The target was methionine--tRNA ligase, possibly a single domain of the enzyme.

Target sequence: MESQQQQAAPAAQQPAAAPAPIPATITYDDFAKLALRVATIVEAAAIEKSKKLLRLQIDLGNNERRQILAGIKEHYAPEQLVGRQIVVIANLAPREVIKGETSYGMLLAAHDAATGKVILVAPSDVAGPGSKVS

Starting nanobody, numbered sequentially along the chain: QVQLQESGGGLVQPGGSLRLSCIASGRTSRLLFMGWFRQVPGKERTFVSGILWALGTTYYVNSVKGRFTISRDRAKNTVYLQMNSLKPEDTAVYYCAALLILDPDAYWGQGTQVTVSS

Co-folded model of the target and the binder:
């Protein structure tokens, strides 16, 4: 019973008439599946055919770099981002977010409804690239 | 919340060297990252090199690897860019940049001109 998920009504299955509620509870083992990591942004560029997407190259430590795409172009100029640390989910399945552009992870951001701002989630102090987040 | 002051630009022949310096003042206890960007007229600023302040991890754009070296002196709140084997394509205005922890803004110096010509 303790390992049973809540009734299969995750946010994706609920009616879309109201703001999405907090999804059903998960176990610690569910959370432990996420590879959350600190990354340093080392390149940032606008994607010409997109009003919203930036292409980011991120340093995950141990000479591992990868590309992610993030819908933050309206909120951040590329030069504000190089050197900034973020929290990423590193084990999200690759997604072709826009034709010809594949994202190999996803950064975390807060979406402030009161101001309309998108605010990157970051460690509160400098952390080694690739540091585990739990 | 920080002010940045660059120095060290100038005119140099191809193959020559320059050393840029940038001093940060203000809320420097929150420095996350300092680095250098460059801009050629009519083009966007592009990243050159930077350093994670507390850890000392360095980053370079490929075109300057092996020629440029970034370093910092934490006691003086100063970042340095040693530029060796300079090429005409390195000609640009060089801007010091800083990021602070828990601050979404980037902070910029006024820029220093580097000109590499024979």
């Amino acid at each position: 019973m303790e390992s049973q998920q809540q009734q299969a009504a995750p946010a994706a299955q609920q009616p879309a008439a109201a703001p999405a509620p907090i999804p059903a509870t998960i176990t610690y083992d569910d959370f432990a599946k996420l590879a959350l990591r600190v990354a340093t942004i080392v390149e940032a560029a606008a994607i010409e055919k997109s009003k919203k997407l930036l292409r980011l190259q991120i340093d995950l430590g141990n000479n591992e770099r990868r590309q992610i795409l993030a819908g933050i172009k309206e909120h951040y100029a590329p030069e504000q981002l190089v050197g900034r640390q973020i929290v990423v989910i590193a084990n999200l399945a690759p997604r072709e977010v826009i034709k010809g552009e594949t994202s190999y992870g996803m950064l975390l951001a807060a979406h402030d409804a009161a101001t309309g701002k998108v605010i990157l989630v970051a460690p509160s102090d400098v952390a080694g690239p690739g540091s585990k987040v739990s | 919340q920080v002010q940045l002051q660059e120095s060290g630009g100038g005119l140099v022949q191809p193959g020559g060297s320059l050393r840029l310096s940038c001093i940060a003042s203000g809320r420097t206890s929150r420095l996350l990252f300092m680095g250098w960007f460059r801009q050629v007229p009519g083009k966007e600023r592009t990243f050159v090199s930077g350093i994670l302040w507390a850890l000392g991890t360095t980053y370079y754009v490929n075109s300057v690897k092996g020629r440029f070296t970034i370093s910092r002196d934490r006691a003086k709140n100063t970042v340095y860019l040693q530029m060796n084997s300079l090429k005409p394509e390195d000609t640009a205005v060089y801007y010091c940049a800083a990021l602070l922890i828990l601050d979404p803004d980037a902070y910029w110096g006024q820029g220093t001109q580097v000109t590499v010509s024979s």

All structures and outcomes described here were computed, and none was tested by experiment.

The first variant combined L32Y in CDR1 with D103F in CDR3. In the starting design, which served as the reference, L32 lay against target residues Q85 and V126, and the backbone of D103 was hydrogen-bonded to target R84. With both substitutions in place, the reference was predicted to remain by far the better binder. The variant could not be placed reliably on the target. Either new aromatic ring may have been too bulky, but their effects could not be separated.

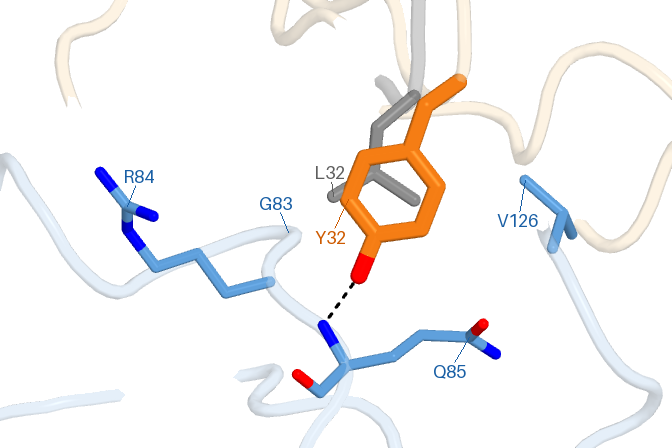
L32Y beside target G83, R84, Q85 and V126, with the old side chain in gray, the new one in orange and target residues in blue. Only one of the repeated predictions is pictured each time, with dashes for its possible hydrogen bonds; a bond that most other predictions lack is treated as absent in the text.

F33Y added a hydroxyl to a CDR1 ring that rested on target V82 and G83. The modelled complex was much less stable, and no dependable binding geometry emerged. Glycine lets a ring approach the backbone closely, and such a fit probably left the hydroxyl neither room nor a hydrogen-bonding partner.

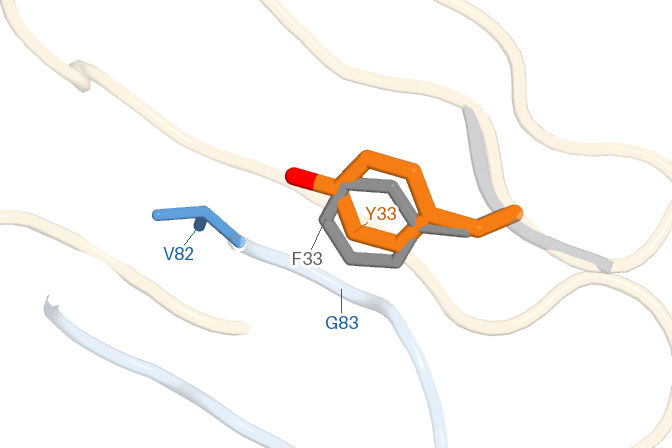
F33Y laid onto the reference pose, with target V82 and G83.

I101T altered a CDR3 residue that packed against target S124, D125 and V126. The predicted affinity stayed about where it was, and the reference was kept. Threonine retained the contact with D125, while the neighbouring binder residue L102 took up packing on S124. That compensation may explain why the larger hydrophobic side chain was dispensable.

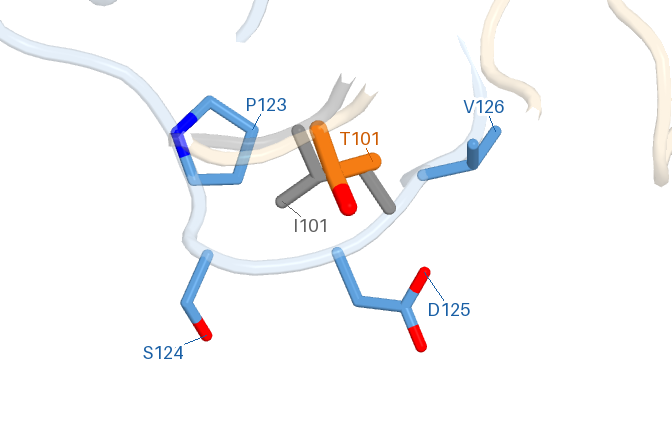
I101T beside target P123, S124, D125 and V126.

L55I replaced a CDR2 leucine, in contact with target V126, by its isomer. Predicted binding improved, and this variant became the reference. Isoleucine packed on the same valine, so the contacts alone did not explain the gain. Branching closer to the backbone may have given a better fit or a steadier loop.

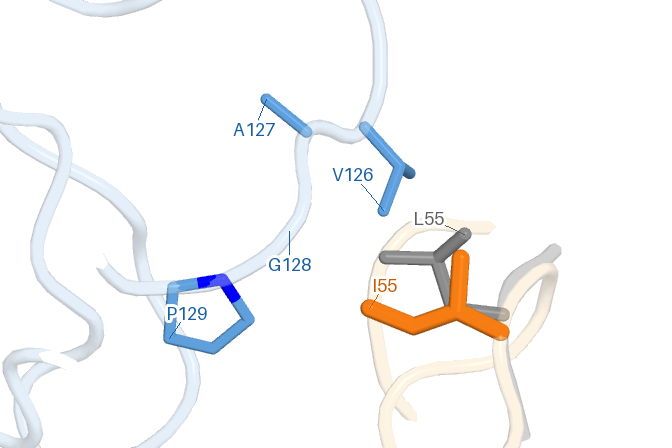
L55I beside target V126, A127, G128 and P129.

F33Y was then tried on the new reference, in which F33 packed on target G83. The expected affinity was sharply reduced, and again the nanobody found no convincing position. The same result in two backgrounds suggested that this site needed a ring without a polar tip.

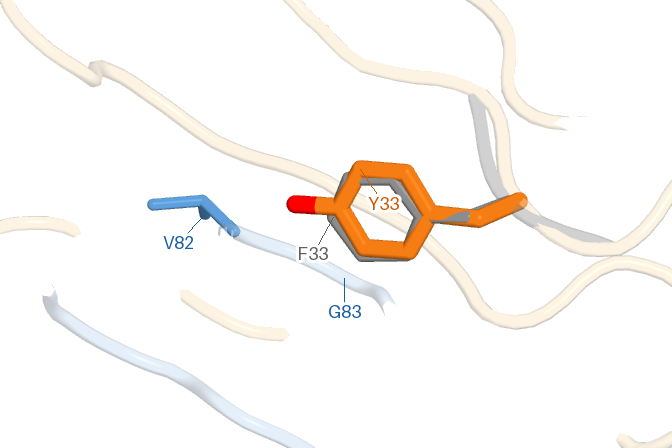
F33Y beside target V82 and G83.

L52K put a positive charge in CDR2 where leucine had packed on target P129. The reference was predicted to outperform this variant by a wide margin, and the arrangement of the complex became uncertain. Proline offers a nonpolar ring and no counter-charge, so lysine probably gave up a well-shaped hydrophobic contact and gained nothing for the water it had to shed.

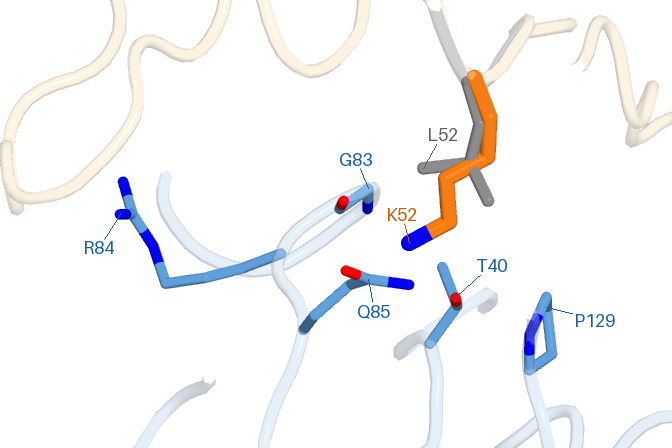
L52K laid onto the reference pose, with target T40, G83, R84, Q85 and P129.

Y59R changed a CDR2 tyrosine that packed on target T40, V42 and D59 and hydrogen-bonded to T40 and D59. The computed stability of the complex dropped steeply, leaving no trustworthy pose. Arginine could in principle pair with the aspartate, but it probably could not reproduce the ring's packing together with the precisely placed hydroxyl. The nearby target R65 may also have repelled it.

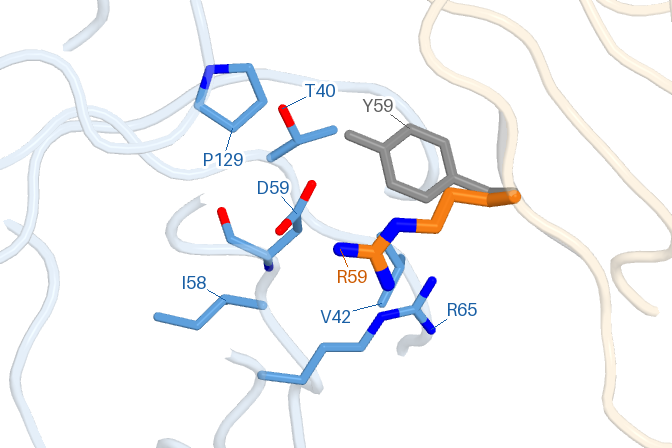
Y59R laid onto the reference pose, with target T40, V42, I58, D59, R65 and P129.

L32V/Y59Q shortened the leucine lying on target Q85 and V126 and exchanged the same tyrosine for a neutral amide. The predicted affinity fell greatly, and no binding mode could be assigned with confidence. Glutamine can form hydrogen bonds but has no aromatic face, so the result was consistent with a need for the ring at binder position 59. L32V may also have contributed.

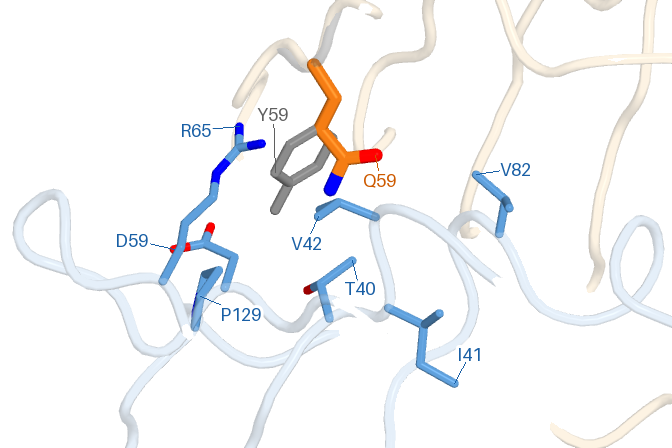
Y59Q laid onto the reference pose, with target T40, I41, V42, D59, R65, V82 and P129.

L32F/L102V enlarged the side chain against target Q85 and V126 and trimmed a CDR3 leucine that only grazed target S124. Binding weakened severely in the prediction, and the nanobody's placement was unresolved. As in the variant containing L32Y, a ring may have crowded position 32, although a change in the CDR3 loop caused by valine was also possible.

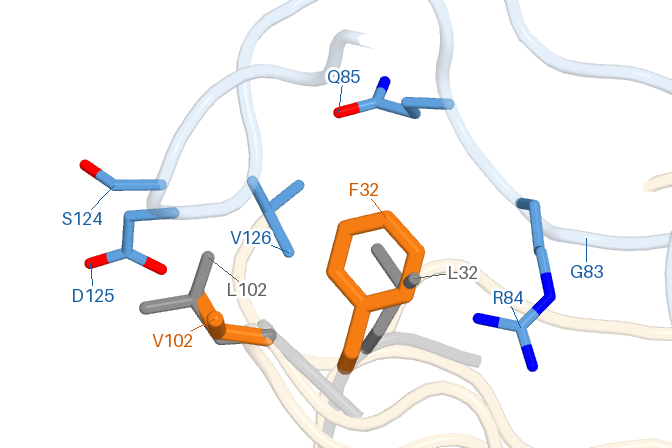
L32F/L102V beside target G83, R84, Q85, S124, D125 and V126.

L52Y/I101V changed the leucine on target P129 and the isoleucine on target D125 and V126. The modelled affinity was greatly reduced, with no reliable structure for the complex. Since position 101 had tolerated threonine, which resembles valine in shape, suspicion fell on the bulky tyrosine, though it was not tested alone. Both replacements of L52 were longer and more polar than leucine.

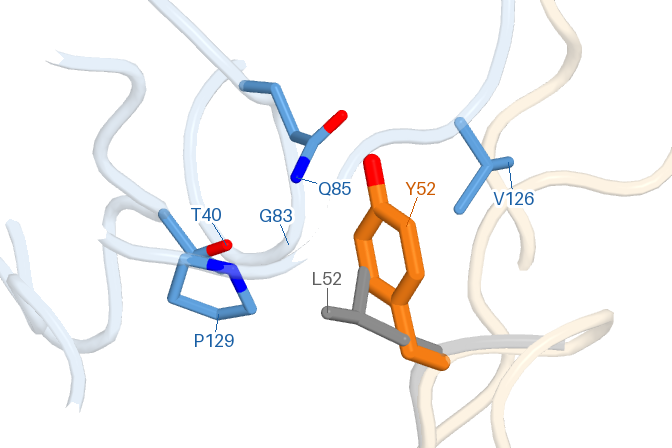
L52Y beside target T40, G83, Q85, V126 and P129.

L99Y introduced a ring into CDR3 where leucine packed on target G83 and R84. The prediction left the reference far ahead as a binder, and the variant had no well-defined pose. Leucine probably already suited the space over this stretch of the target, so that tyrosine could not enter without disturbing its neighbours.

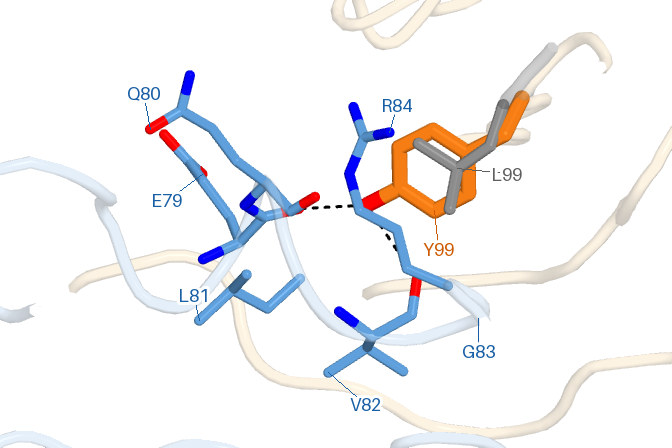
L99Y beside target E79, Q80, L81, V82, G83 and R84.

T57V/I101T paired a change in CDR2, where T57 lightly touched target D59 and P129, with the replacement of the isoleucine on target D125 and V126. The complex was predicted to be more stable, and both substitutions passed into the reference. V57 just reached P129, and T101 brushed S124, D125 and V126, contacts too slight to account for the gain. The earlier neutral result for I101T pointed toward T57V, which swapped a hydroxyl for a methyl near the proline. That result came from a different background, however, so the credit remained with the pair.

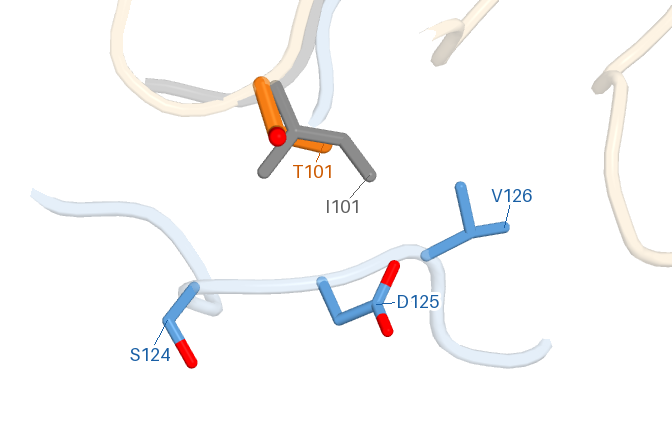
I101T, from the T57V/I101T variant, beside target S124, D125 and V126.

L99Y/P104N altered the leucine on target G83 and R84 together with a CDR3 proline whose backbone hydrogen-bonded to target Q80 and R84. The computed affinity fell steeply, although this time the contacts could be read. Y99 hydrogen-bonded to the target backbone at E79, Q80 and V82 and packed on Q80, V82, G83 and R84. N104 bonded to target Y76 and kept the backbone bond to R84, but not the one to Q80.

Elsewhere, binder D103 lost its backbone bond to R84, L32 shifted from target Q85 to D125, and L52 gained contact with target V126. Binder K65 also came close to the like charge of target R65. The new hydrogen bonds thus appeared to come at the price of a displaced interface, which agreed with the result for L99Y alone. Losing the rigidity of proline may have added to the cost.

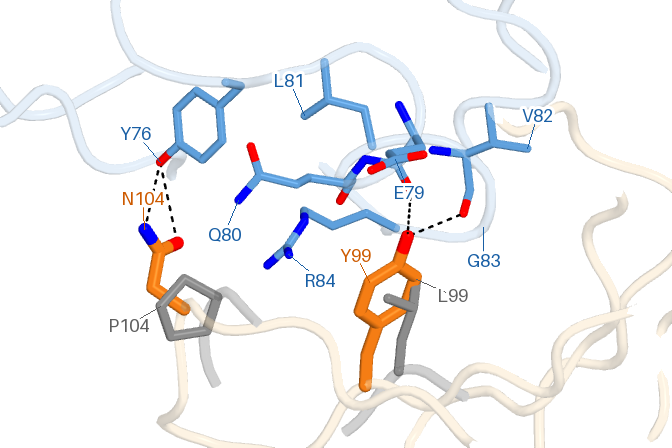
L99Y/P104N beside target Y76, E79, Q80, L81, V82, G83 and R84.

L32S placed a small polar residue where leucine had packed on target Q85 and V126. Binding was predicted to improve, and the variant became the reference. Serine made only a glancing contact with V126, and binder A54 lost its packing on that residue, but F33 regained its contact with target V82. Removing bulk may have let the adjacent ring settle more fully. This would fit the poor showing of the variants with aromatic residues at position 32, while the one with valine had also lacked Y59.

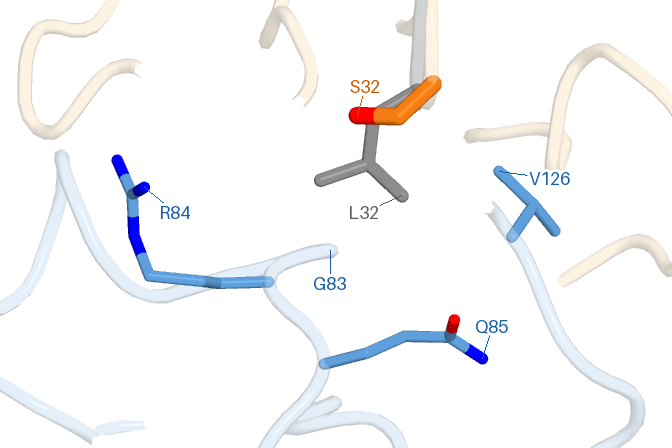
L32S beside target G83, R84, Q85 and V126.

D105M removed a negative charge from a CDR3 position at the fringe of target R84. The predicted affinity was essentially unchanged, and the substitution was not kept. Methionine made equally marginal contact with R84, suggesting that the aspartate had not supplied an important charge pair.

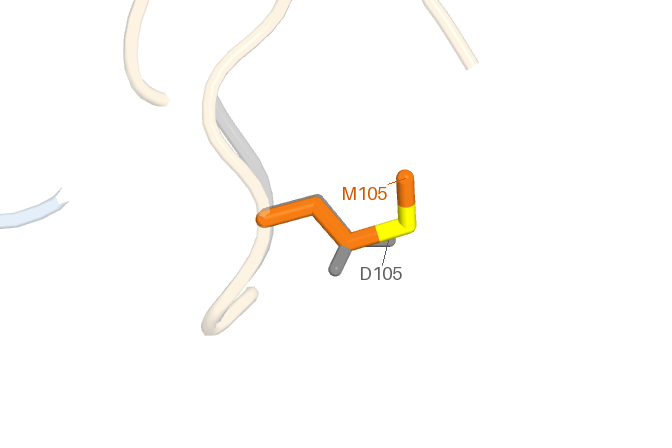
D105M, with no target residue close enough to be drawn.

The best design carried L32S/L55I/T57V/I101T. Its interface was modelled with confidence, and it was predicted to bind far better than the starting nanobody.

Final sequence: QVQLQESGGGLVQPGGSLRLSCIASGRTSRLSFMGWFRQVPGKERTFVSGILWAIGVTYYVNSVKGRFTISRDRAKNTVYLQMNSLKPEDTAVYYCAALLTLDPDAYWGQGTQVTVSS

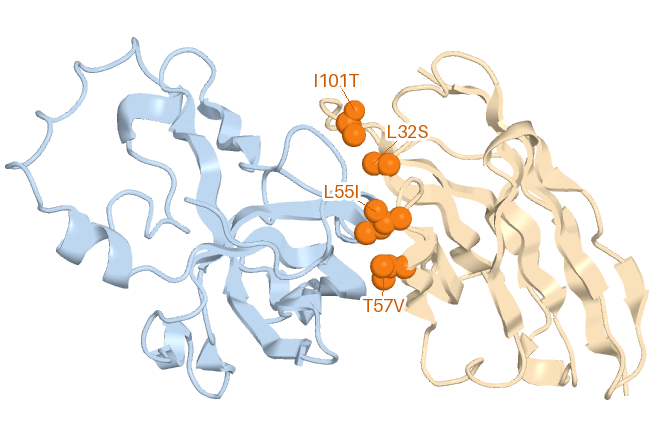
The final complex, with the target in pale blue, the binder in pale orange and the side chains that differ from the start as orange spheres.

Against this target, the predictions favored close nonpolar packing on V82, G83 and R84, supplied by binder F33 and L99. The framework extended this surface, with F37 and F47 on target V82, F37 and W108 on target E79, and a salt bridge from R45 to E79, although these binder positions were never varied. In CDR2, the preferred residues were tyrosine at 59 for both packing and hydrogen bonding at target T40, V42 and D59, leucine at 52 against target Q85 and P129, and isoleucine at 55 on target V126. In CDR3, the backbone of D103 and P104 held target R84, with P104 also bonding to Q80, and L102 packed on S124.

At the margins, the predictions favored a small serine at binder position 32 and valine at 57 together with threonine at 101, and they showed no preference between aspartate and methionine at 105. They argued against tyrosine at 33 or 99, against a positive charge at 52 or 59 and, less certainly, against aromatic bulk at 32 or 52. The favored designs left the central contacts intact and made modest changes around them.